Side-chain substitutions in a minibinder against UPF0225 protein ABV408_14545

The target is UPF0225 protein ABV408_14545 from Pseudomonadota.

Target sequence: MHQTTPPATFPCPCGSGLGYADCCQPHHRGETLPATPEALMRSRYSAFAIGNLGHYLYHTWDPDTRDTALTPELLDQRDCDWLGLEILASSARGSQGTVTFKAHYRPLTATSGADASVLHERSRFRRRQGRWRYLDGEIAPSAASNVPQRNAPCPCGSGKKAKRCCHP

Starting binder sequence: NPELAEALRDLSELATAMKSAMALAPIRKLLRQVRRVRRGAPFSRRAIRELIRDSREATERFAGVLEAYRRRQ

Folding the sequences together gives this model.
């Protein structure tokens, strides 16, 4: 089964408010480089959300931290529905950067634990030869559930309730 | 349950070997659920079987990563 390319007006999965063609797609097509750690993080999130962009994920992952047994093919597969991205903070100092975010997801597997979940991570980035790459991330501990209430506003920023958007 | 013990070991090692939280998200969710069952959280027998199946599928997908990690130990 062939995966279809999203249409040009498809909203960018990263939640920037722009269409994919005007946000992450040029990065995925190799036409532009993300200029900041945040732009790279948004583009990597979109690649995970769309799927079959494992080559992009692989080559935007710093080889010093990327496991040597990982392959673009392993990264092509979508294991989750990625339901929304919320950037909480970002910074860059010289060749180093960080982004703190929440990513909402639902595993695609048919487990009893397939309810939506939240990944809260502070990711590190490094720039070499004009190119930002992902290094690694630390999971922030959660003191309470980060799954949004069904009637709360959707974390993707659509303005719809979570149950009517990313968290049905 | 020896199958849950195997799942715990395999998923824990994968989580240690892989350094991207987004790539690990399904692994980490499975690991959390295996830990909950082993601590006595109430899961049906069907839910436990599904958890074991899903854990095996995940570890099979990343078997190369797991084997490389084990060789480094």
């Amino acid at each position: 089964m062939h995966q279809t390319t999203p249409p040009a007006t498809f909203p960018c999965p990263c939640g920037s408010g722009l269409g994919y063609a005007d946000c992450c797609q040029p990065h995925h097509r190799g036409e532009t480089l993300p200029a900041t750690p945040e732009a790279l993080m948004r583009s990597r999130y979109s690649a995970f959300a769309i799927g079959n962009l494992g080559h992009y994920l692989y080559h935007t992952w710093d080889p010093d931290t990327r496991d040597t047994a990982l392959t673009p093919e392993l990264l092509d597969q979508r294991d989750c529905d990625w339901l929304g991205l919320e950037i909480l903070a970002s910074s860059a100092r010289g060749s180093q950067g960080t982004v703190t975010f929440k990513a909402h997801y639902r595993p695609l597997t048919a487990t009893s634990g397939a309810d939506a979940s939240v990944l809260h991570e502070r990711s590190r980035f490094r720039r070499r030869q004009g190119r930002w790459r992902y290094l690694d991330g630390e999971i922030a501990p959660s003191a309470a559930s980060n799954v949004p209430q069904r009637n709360a506003p959707c974390p993707c920023g659509s303005g719809k309730k979570a149950k009517r958007c990313c968290h049905p | 349950n020896p199958e849950l013990a195997e799942a715990l070991r395999d998923l824990s090692e994968l989580a240690t070997a892989m350094k991207s939280a987004m790539a690990l998200a399904p692994i980490r969710k499975l690991l959390r659920q295996v830990r909950r069952v082993r601590r006595g959280a109430p899961f049906s027998r069907r839910a436990i079987r599904e958890l074991i199946r899903d854990s095996r599928e995940a570890t099979e997908r990343f078997a190369g990563v797991l084997e490389a990690y084990r060789r480094r130990q």

Every structure and binding outcome here comes from prediction, and none from measurement.

1. The substitutions F43→M/R61→I make predicted binding much weaker than in the starting design, the first parent. Binder R61, in helix 3, forms a salt bridge with target D79, hydrogen-bonds to the backbone of target L74 and lies against L74 and Q77. Isoleucine cannot supply those polar bonds, a likelier cause than the change at F43, which only grazes the target. No reliable pose emerges.

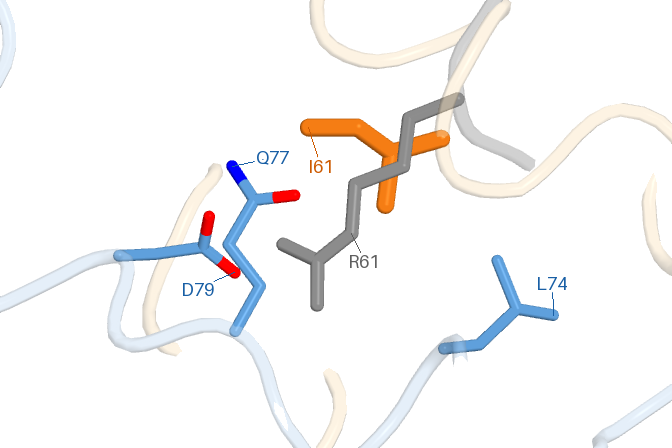
R61→I overlaid on the parent's pose near target L74, Q77 and D79, with the old side chain gray, the new one orange and target residues blue. The close-ups each come from a single predicted structure, whose polar contacts are dashed; the text follows the consensus of the predictions, so the two can differ.

2. With A47→D/R61→K, the design is expected to be a weaker binder, and its placement is uncertain. Lysine keeps the charge but lacks arginine's reach and broad hydrogen-bonding group, so charge alone may not suffice near target D79. The new acid at binder position 47, close to target S112, could also contribute.

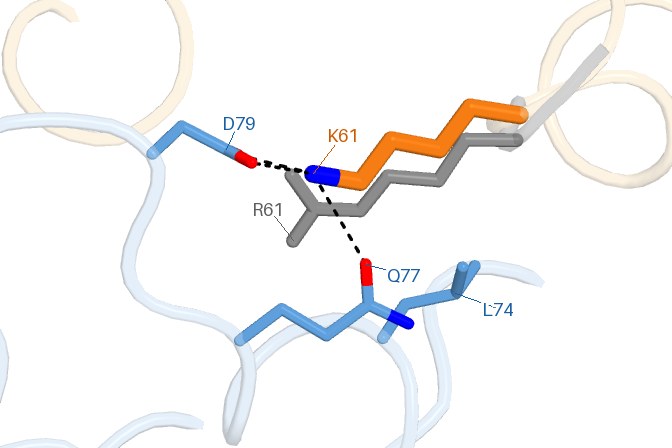
R61→K with target L74, Q77 and D79.

3. E50→L/R61→T is predicted to be harmful. The binder adopts a different pose, where T61 hydrogen-bonds through the backbone to target Y105 and the salt bridge with D79 is gone. Binder L50 finds no lasting contact. The shift suggests that the arginine helps position helix 3.

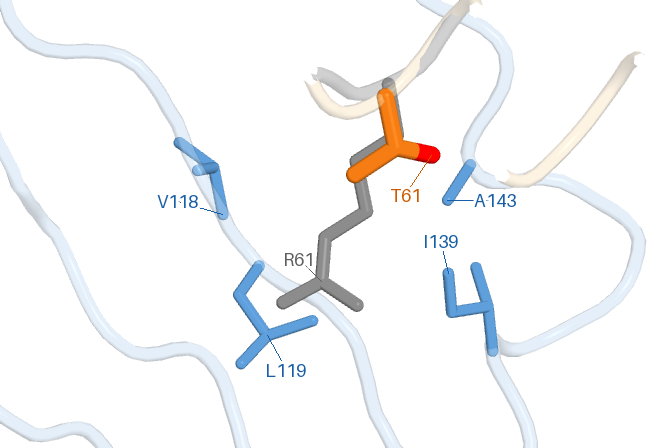
R61→T with the old binder overlaid on the new pose, showing target V118, L119, I139 and A143.

4. The design carrying K19→L/G64→I is far less likely to bind, by the model. Binder loop residue K19 bonds to target Y134 through the backbone, which leucine could in principle also do. Binder G64 just brushes target A69, so a branched side chain may crowd that spot, but without a dependable pose the cause stays open.

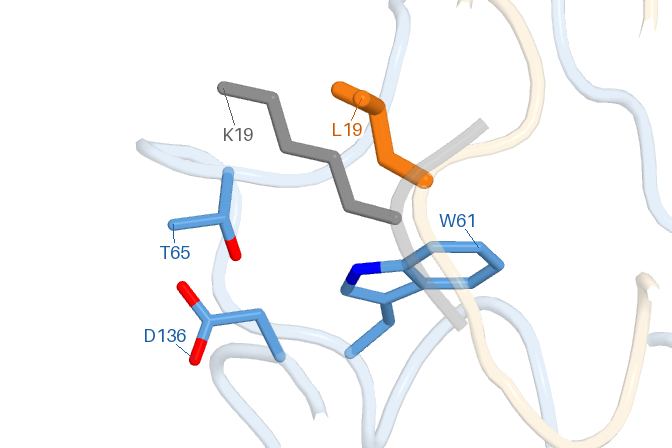
K19→L with target W61, T65 and D136.

5. Predicted binding is weaker after E50→F/G64→W, and the complex is poorly defined. Both substitutions put aromatic rings where helix 3 only skims the target. As in design 4, there may be too little room between binder position 64 and target A69.

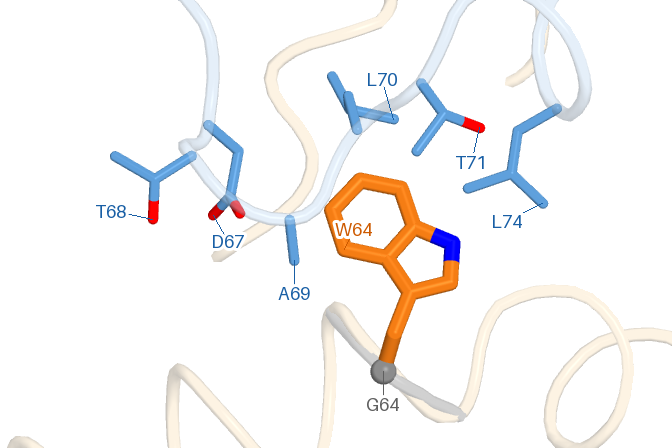
G64→W overlaid on the parent's pose, showing target D67 through T71 and L74.

6. M18→L/R53→I is predicted to be harmless, with no clear benefit. In the binder loop, L18 rests against target L70, which methionine only grazed, while I53 gives up a marginal contact with target A110. These small changes leave the starting design as the parent.

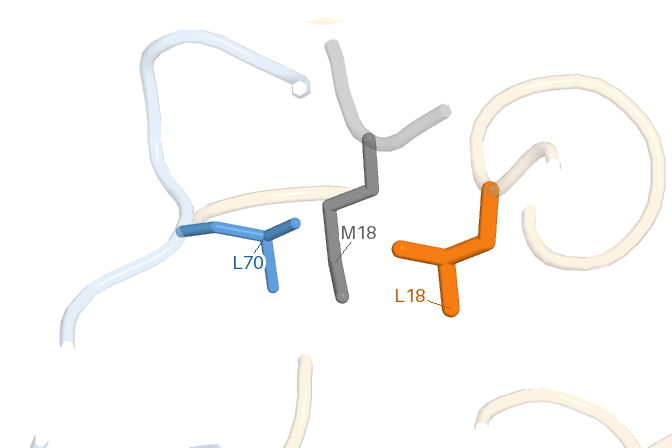
M18→L with target L70.

7. K29→W/D54→N yields a design expected to be a stronger binder. In helix 2, K29 hydrogen-bonded to target S117 and the backbone of G113 and D115. Tryptophan trades these bonds for packing on target A110 while staying against P107, a proline well suited to an aromatic partner. Binder residue 54 moves from target T111 to T109, binder R32 gains a hydrogen bond to target S117, and binder R72 loses its salt bridge with target D67. Either substitution could be responsible, and both pass into the new parent.

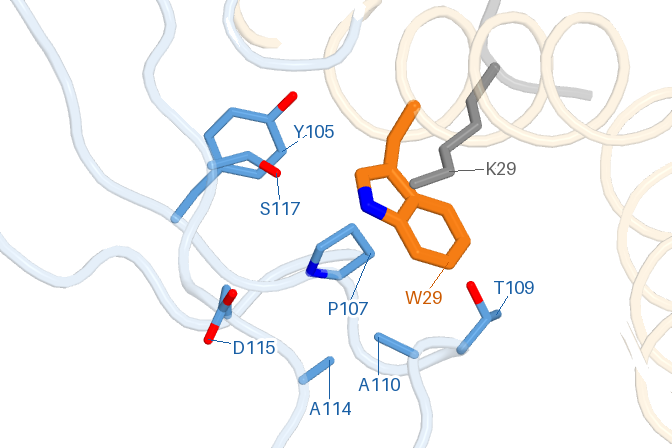
K29→W with target Y105, P107, T109, A110, A114, D115 and S117.

8. A21→F/L24→A makes predicted binding much stronger. In the binder loop, A21 reached target L119 and E121. Phenylalanine keeps both and extends across target strand residues G137, E138 and I139, probably filling space that alanine left empty. Binder position 24 has no lasting contact before or after, though an indirect effect remains possible. A few contacts lapse, including binder R28 with target I139 and binder R32 with target S117. This design becomes the parent.

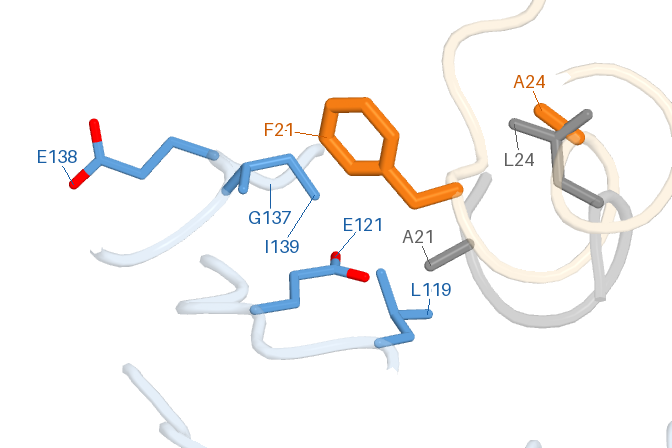
A21→F/L24→A with target L119, E121, G137, E138 and I139.

9. P26→Y/E50→R leaves predicted binding about level. In helix 2, P26 lay against target D79 and C80. Tyrosine keeps D79, reaches P107 and hydrogen-bonds to T109, while binder R50 only brushes target T111. Binder M18 and R61 lose their packing on target L70 and L74, respectively, which may offset the gains. The parent is retained.

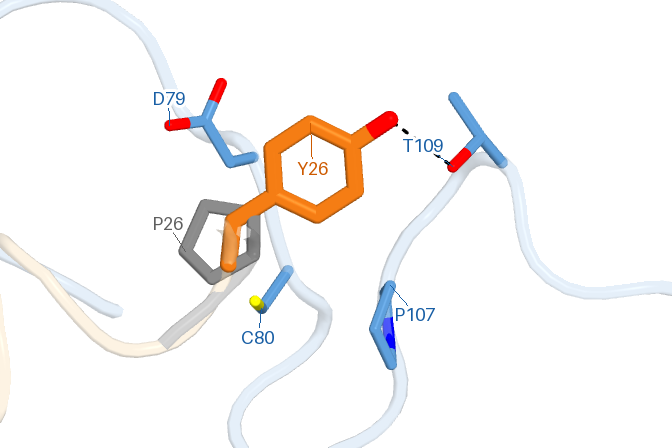
P26→Y with target D79, C80, P107 and T109.

10. By the model, L30→P/P42→R leaves the binder far less likely to bind, with no credible pose. Binder L30 scarcely meets target T109, and P42 has no regular contact. Proline within helix 2 removes a backbone hydrogen-bond donor and may distort the segment that presents W29.

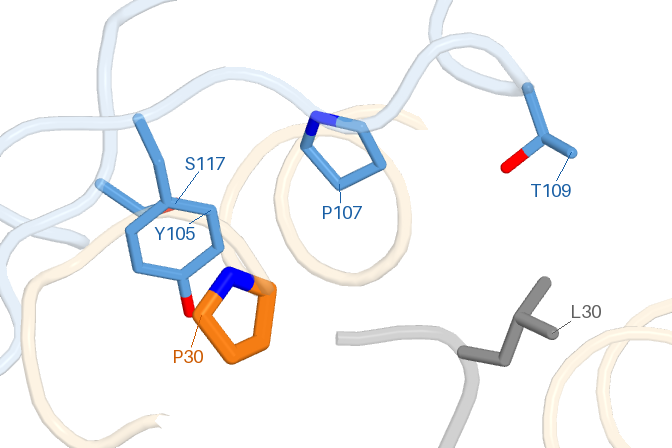
L30→P overlaid on the parent's pose, showing target Y105, P107, T109 and S117.

11. M18→F/R46→M is predicted to be very harmful, and the binder has no settled placement. Binder M18 lies against target L70. Leucine was tolerated there in design 6, so a rigid ring may be too bulky. Binder R46 has no lasting target contact, but its replacement could affect the fold.

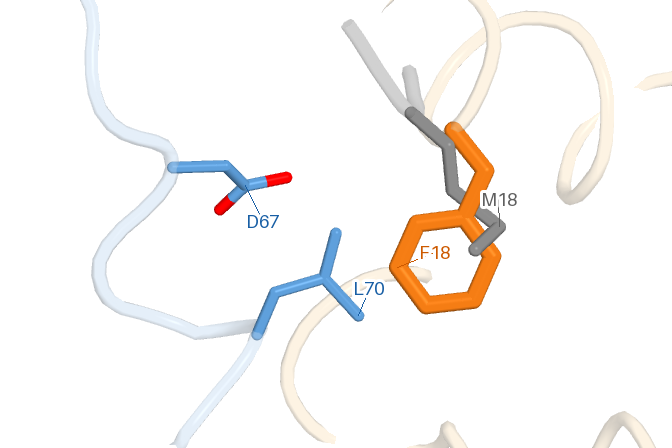
M18→F overlaid on the parent's pose, showing target D67 and L70.

12. A much weaker binder is expected from A25→F/R61→Y, which gives no trustworthy pose. Binder A25 fits against target W82 and Y105, probably with little room for a ring. Tyrosine at binder position 61 also removes the charge that pairs with target D79. Either could account for the loss.

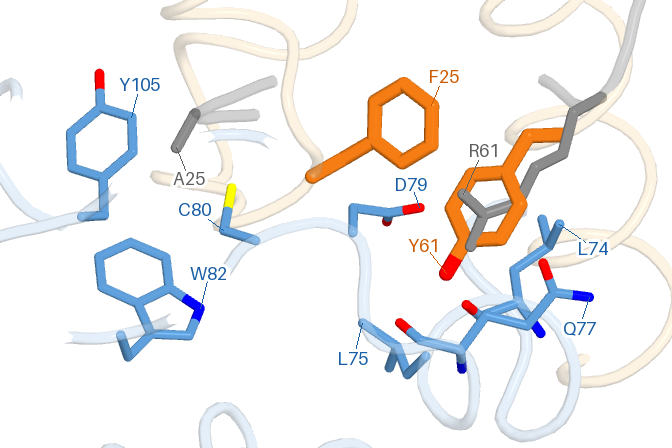
A25→F/R61→Y overlaid on the parent's pose, showing target L74, L75, Q77, D79, C80, W82 and Y105.

13. Predicted binding hardly changes with R32→Y/F62→Y. Binder Y62 preserves the ring's packing on target L70 and L74 and adds a hydrogen bond to D79. In exchange, binder residue 32 loses its bond to target Y105, and binder R61 loses its bonds to target L74 and Q77. The trade appears even, and the parent stays.

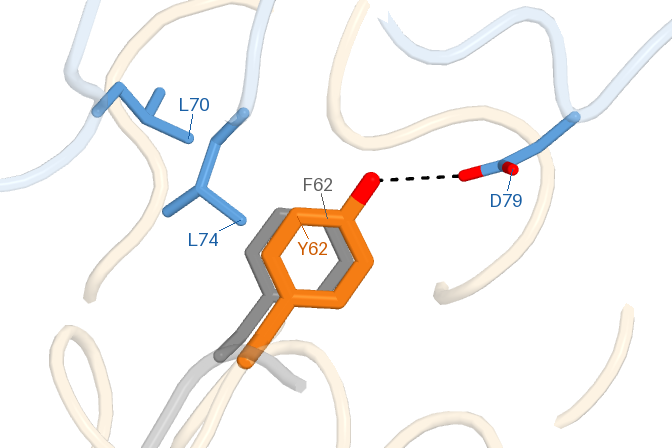
F62→Y with target L70, L74 and D79.

14. P42→N/S44→M makes the design much less likely to bind, by the model, and leaves its pose unresolved. Neither binder loop residue regularly touches the target, so contacts do not explain the result. The turn between helices 2 and 3 may be disturbed.

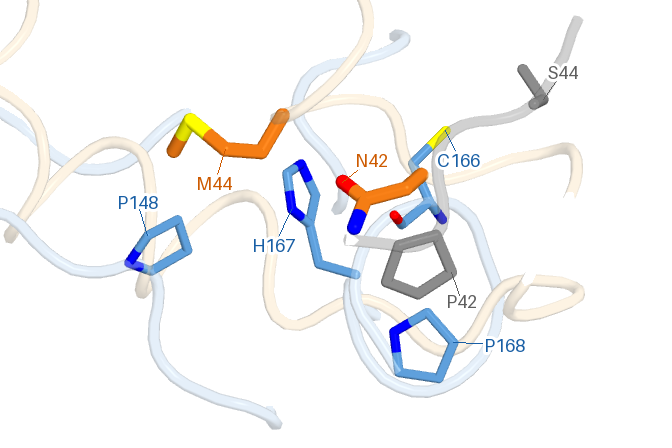
P42→N/S44→M overlaid on the parent's pose, showing target P148, C166, H167 and P168.

15. The pair F21→Y/F43→I is predicted to be harmless. Binder Y21 covers the same target residues as phenylalanine, L119, E121 and G137 through I139, so the hydroxyl seems to fit without adding anything. Binder position 43 remains off the interface, and the parent is kept.

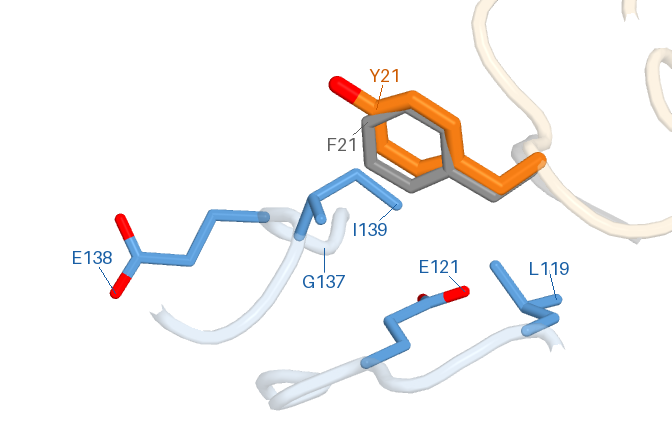
F21→Y with target L119, E121, G137, E138 and I139.

16. Predicted binding is far weaker with F21→W/M22→E, and no convincing pose is found. Binder M22, at the start of helix 2, nestles among target Y45, F48, W82 and L119, a hydrophobic pocket where burying glutamate should be costly. Tryptophan may also overfill the neighboring site, but the effects cannot be separated.

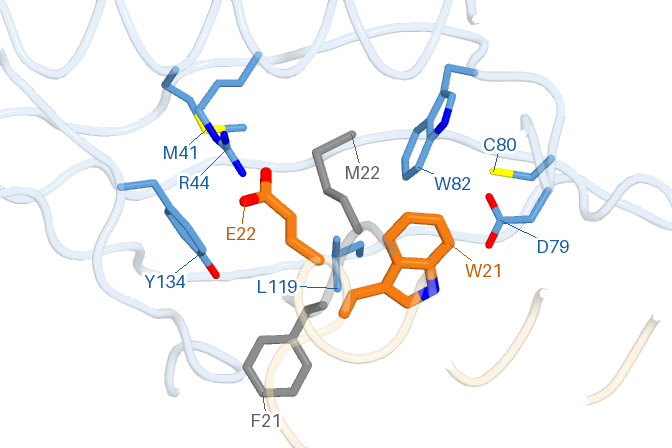
F21→W/M22→E with target M41, R44, D79, C80, W82, L119 and Y134.

17. S44→W/R46→Y is expected to give a much weaker binder, again without a clear pose. Neither binder residue has a lasting target contact, so the interface offers no explanation. Large rings might upset the start of helix 3.

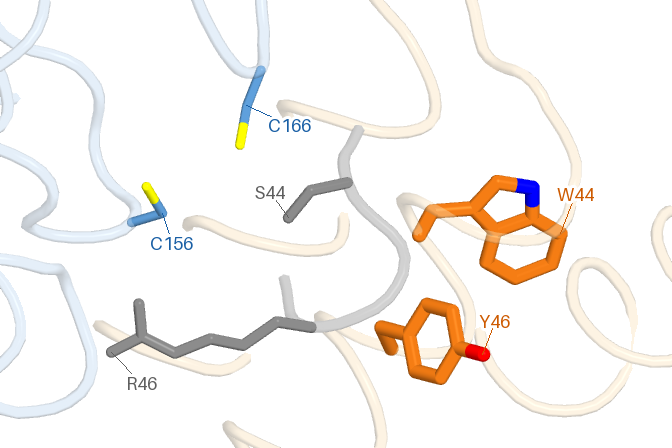
S44→W/R46→Y overlaid on the parent's pose, showing target C156 and C166.

18. S20→D/P26→Y is predicted to be helpful. In the binder loop, S20 lay against target W61. Aspartate keeps that contact, adds target Y134 and forms a salt bridge with target R44. Binder Y26 again packs on target D79, P107 and T109, hydrogen-bonding to the last, while binder R61 lets go of target L74 but keeps D79. Since Y26 brought no net gain in design 9, the new charge pair is a plausible cause, though D20 is never tested alone. Both substitutions are kept.

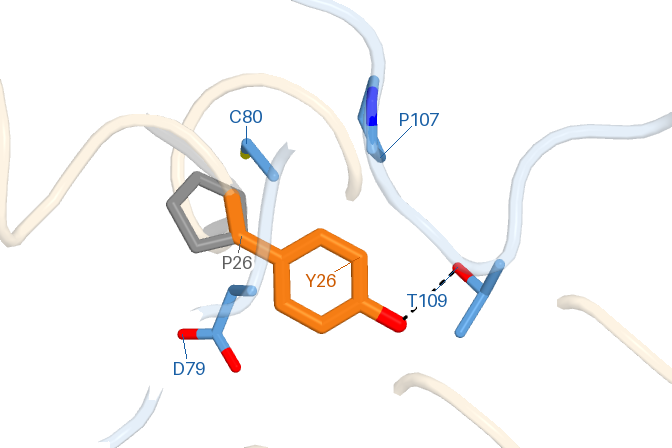
P26→Y with target D79, C80, P107 and T109.

Design 18 is the best overall. It carries S20→D/A21→F/L24→A/P26→Y/K29→W/D54→N, has a confidently modelled interface and is expected to be a much stronger binder than the starting design.

Final binder sequence: NPELAEALRDLSELATAMKDFMAAAYIRWLLRQVRRVRRGAPFSRRAIRELIRNSREATERFAGVLEAYRRRQ

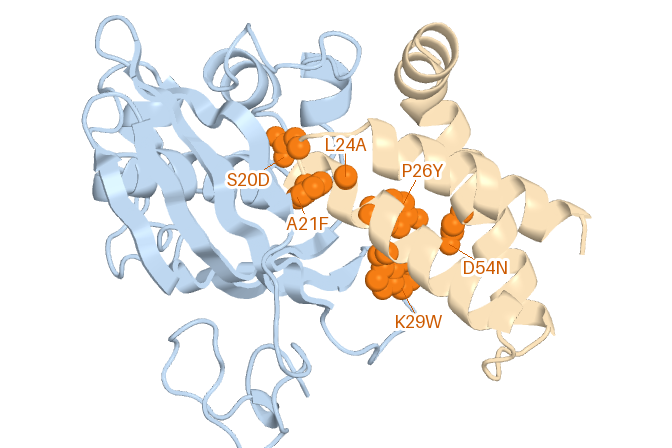
The final complex, with the target pale blue, the binder pale orange and the side chains that differ from the start as orange spheres.

The predictions favor a hydrophobic center with charge pairs at its edges, although paired substitutions make each assignment an inference. At the center, binder M22 fills the pocket of target Y45, F48, W82 and L119, with a small A25 alongside. Phenylalanine or tyrosine at binder position 21 covers target L119, E121 and G137 through I139. Binder Y26 and W29 lay rings against the target loop around P107, while methionine or leucine at 18 and an aromatic at 62 meet target L70. At the edges, the model favors an acid at binder position 20 for target R44 and arginine at 61 for target D79.

The predictions argue against replacing binder R61, placing charge at 22, adding bulk at 25 or 64, putting a ring at 18 and introducing proline within helix 2. Binder positions 42, 44 and 46 also call for caution, since every design altering them has much weaker predicted binding despite their lack of lasting target contacts.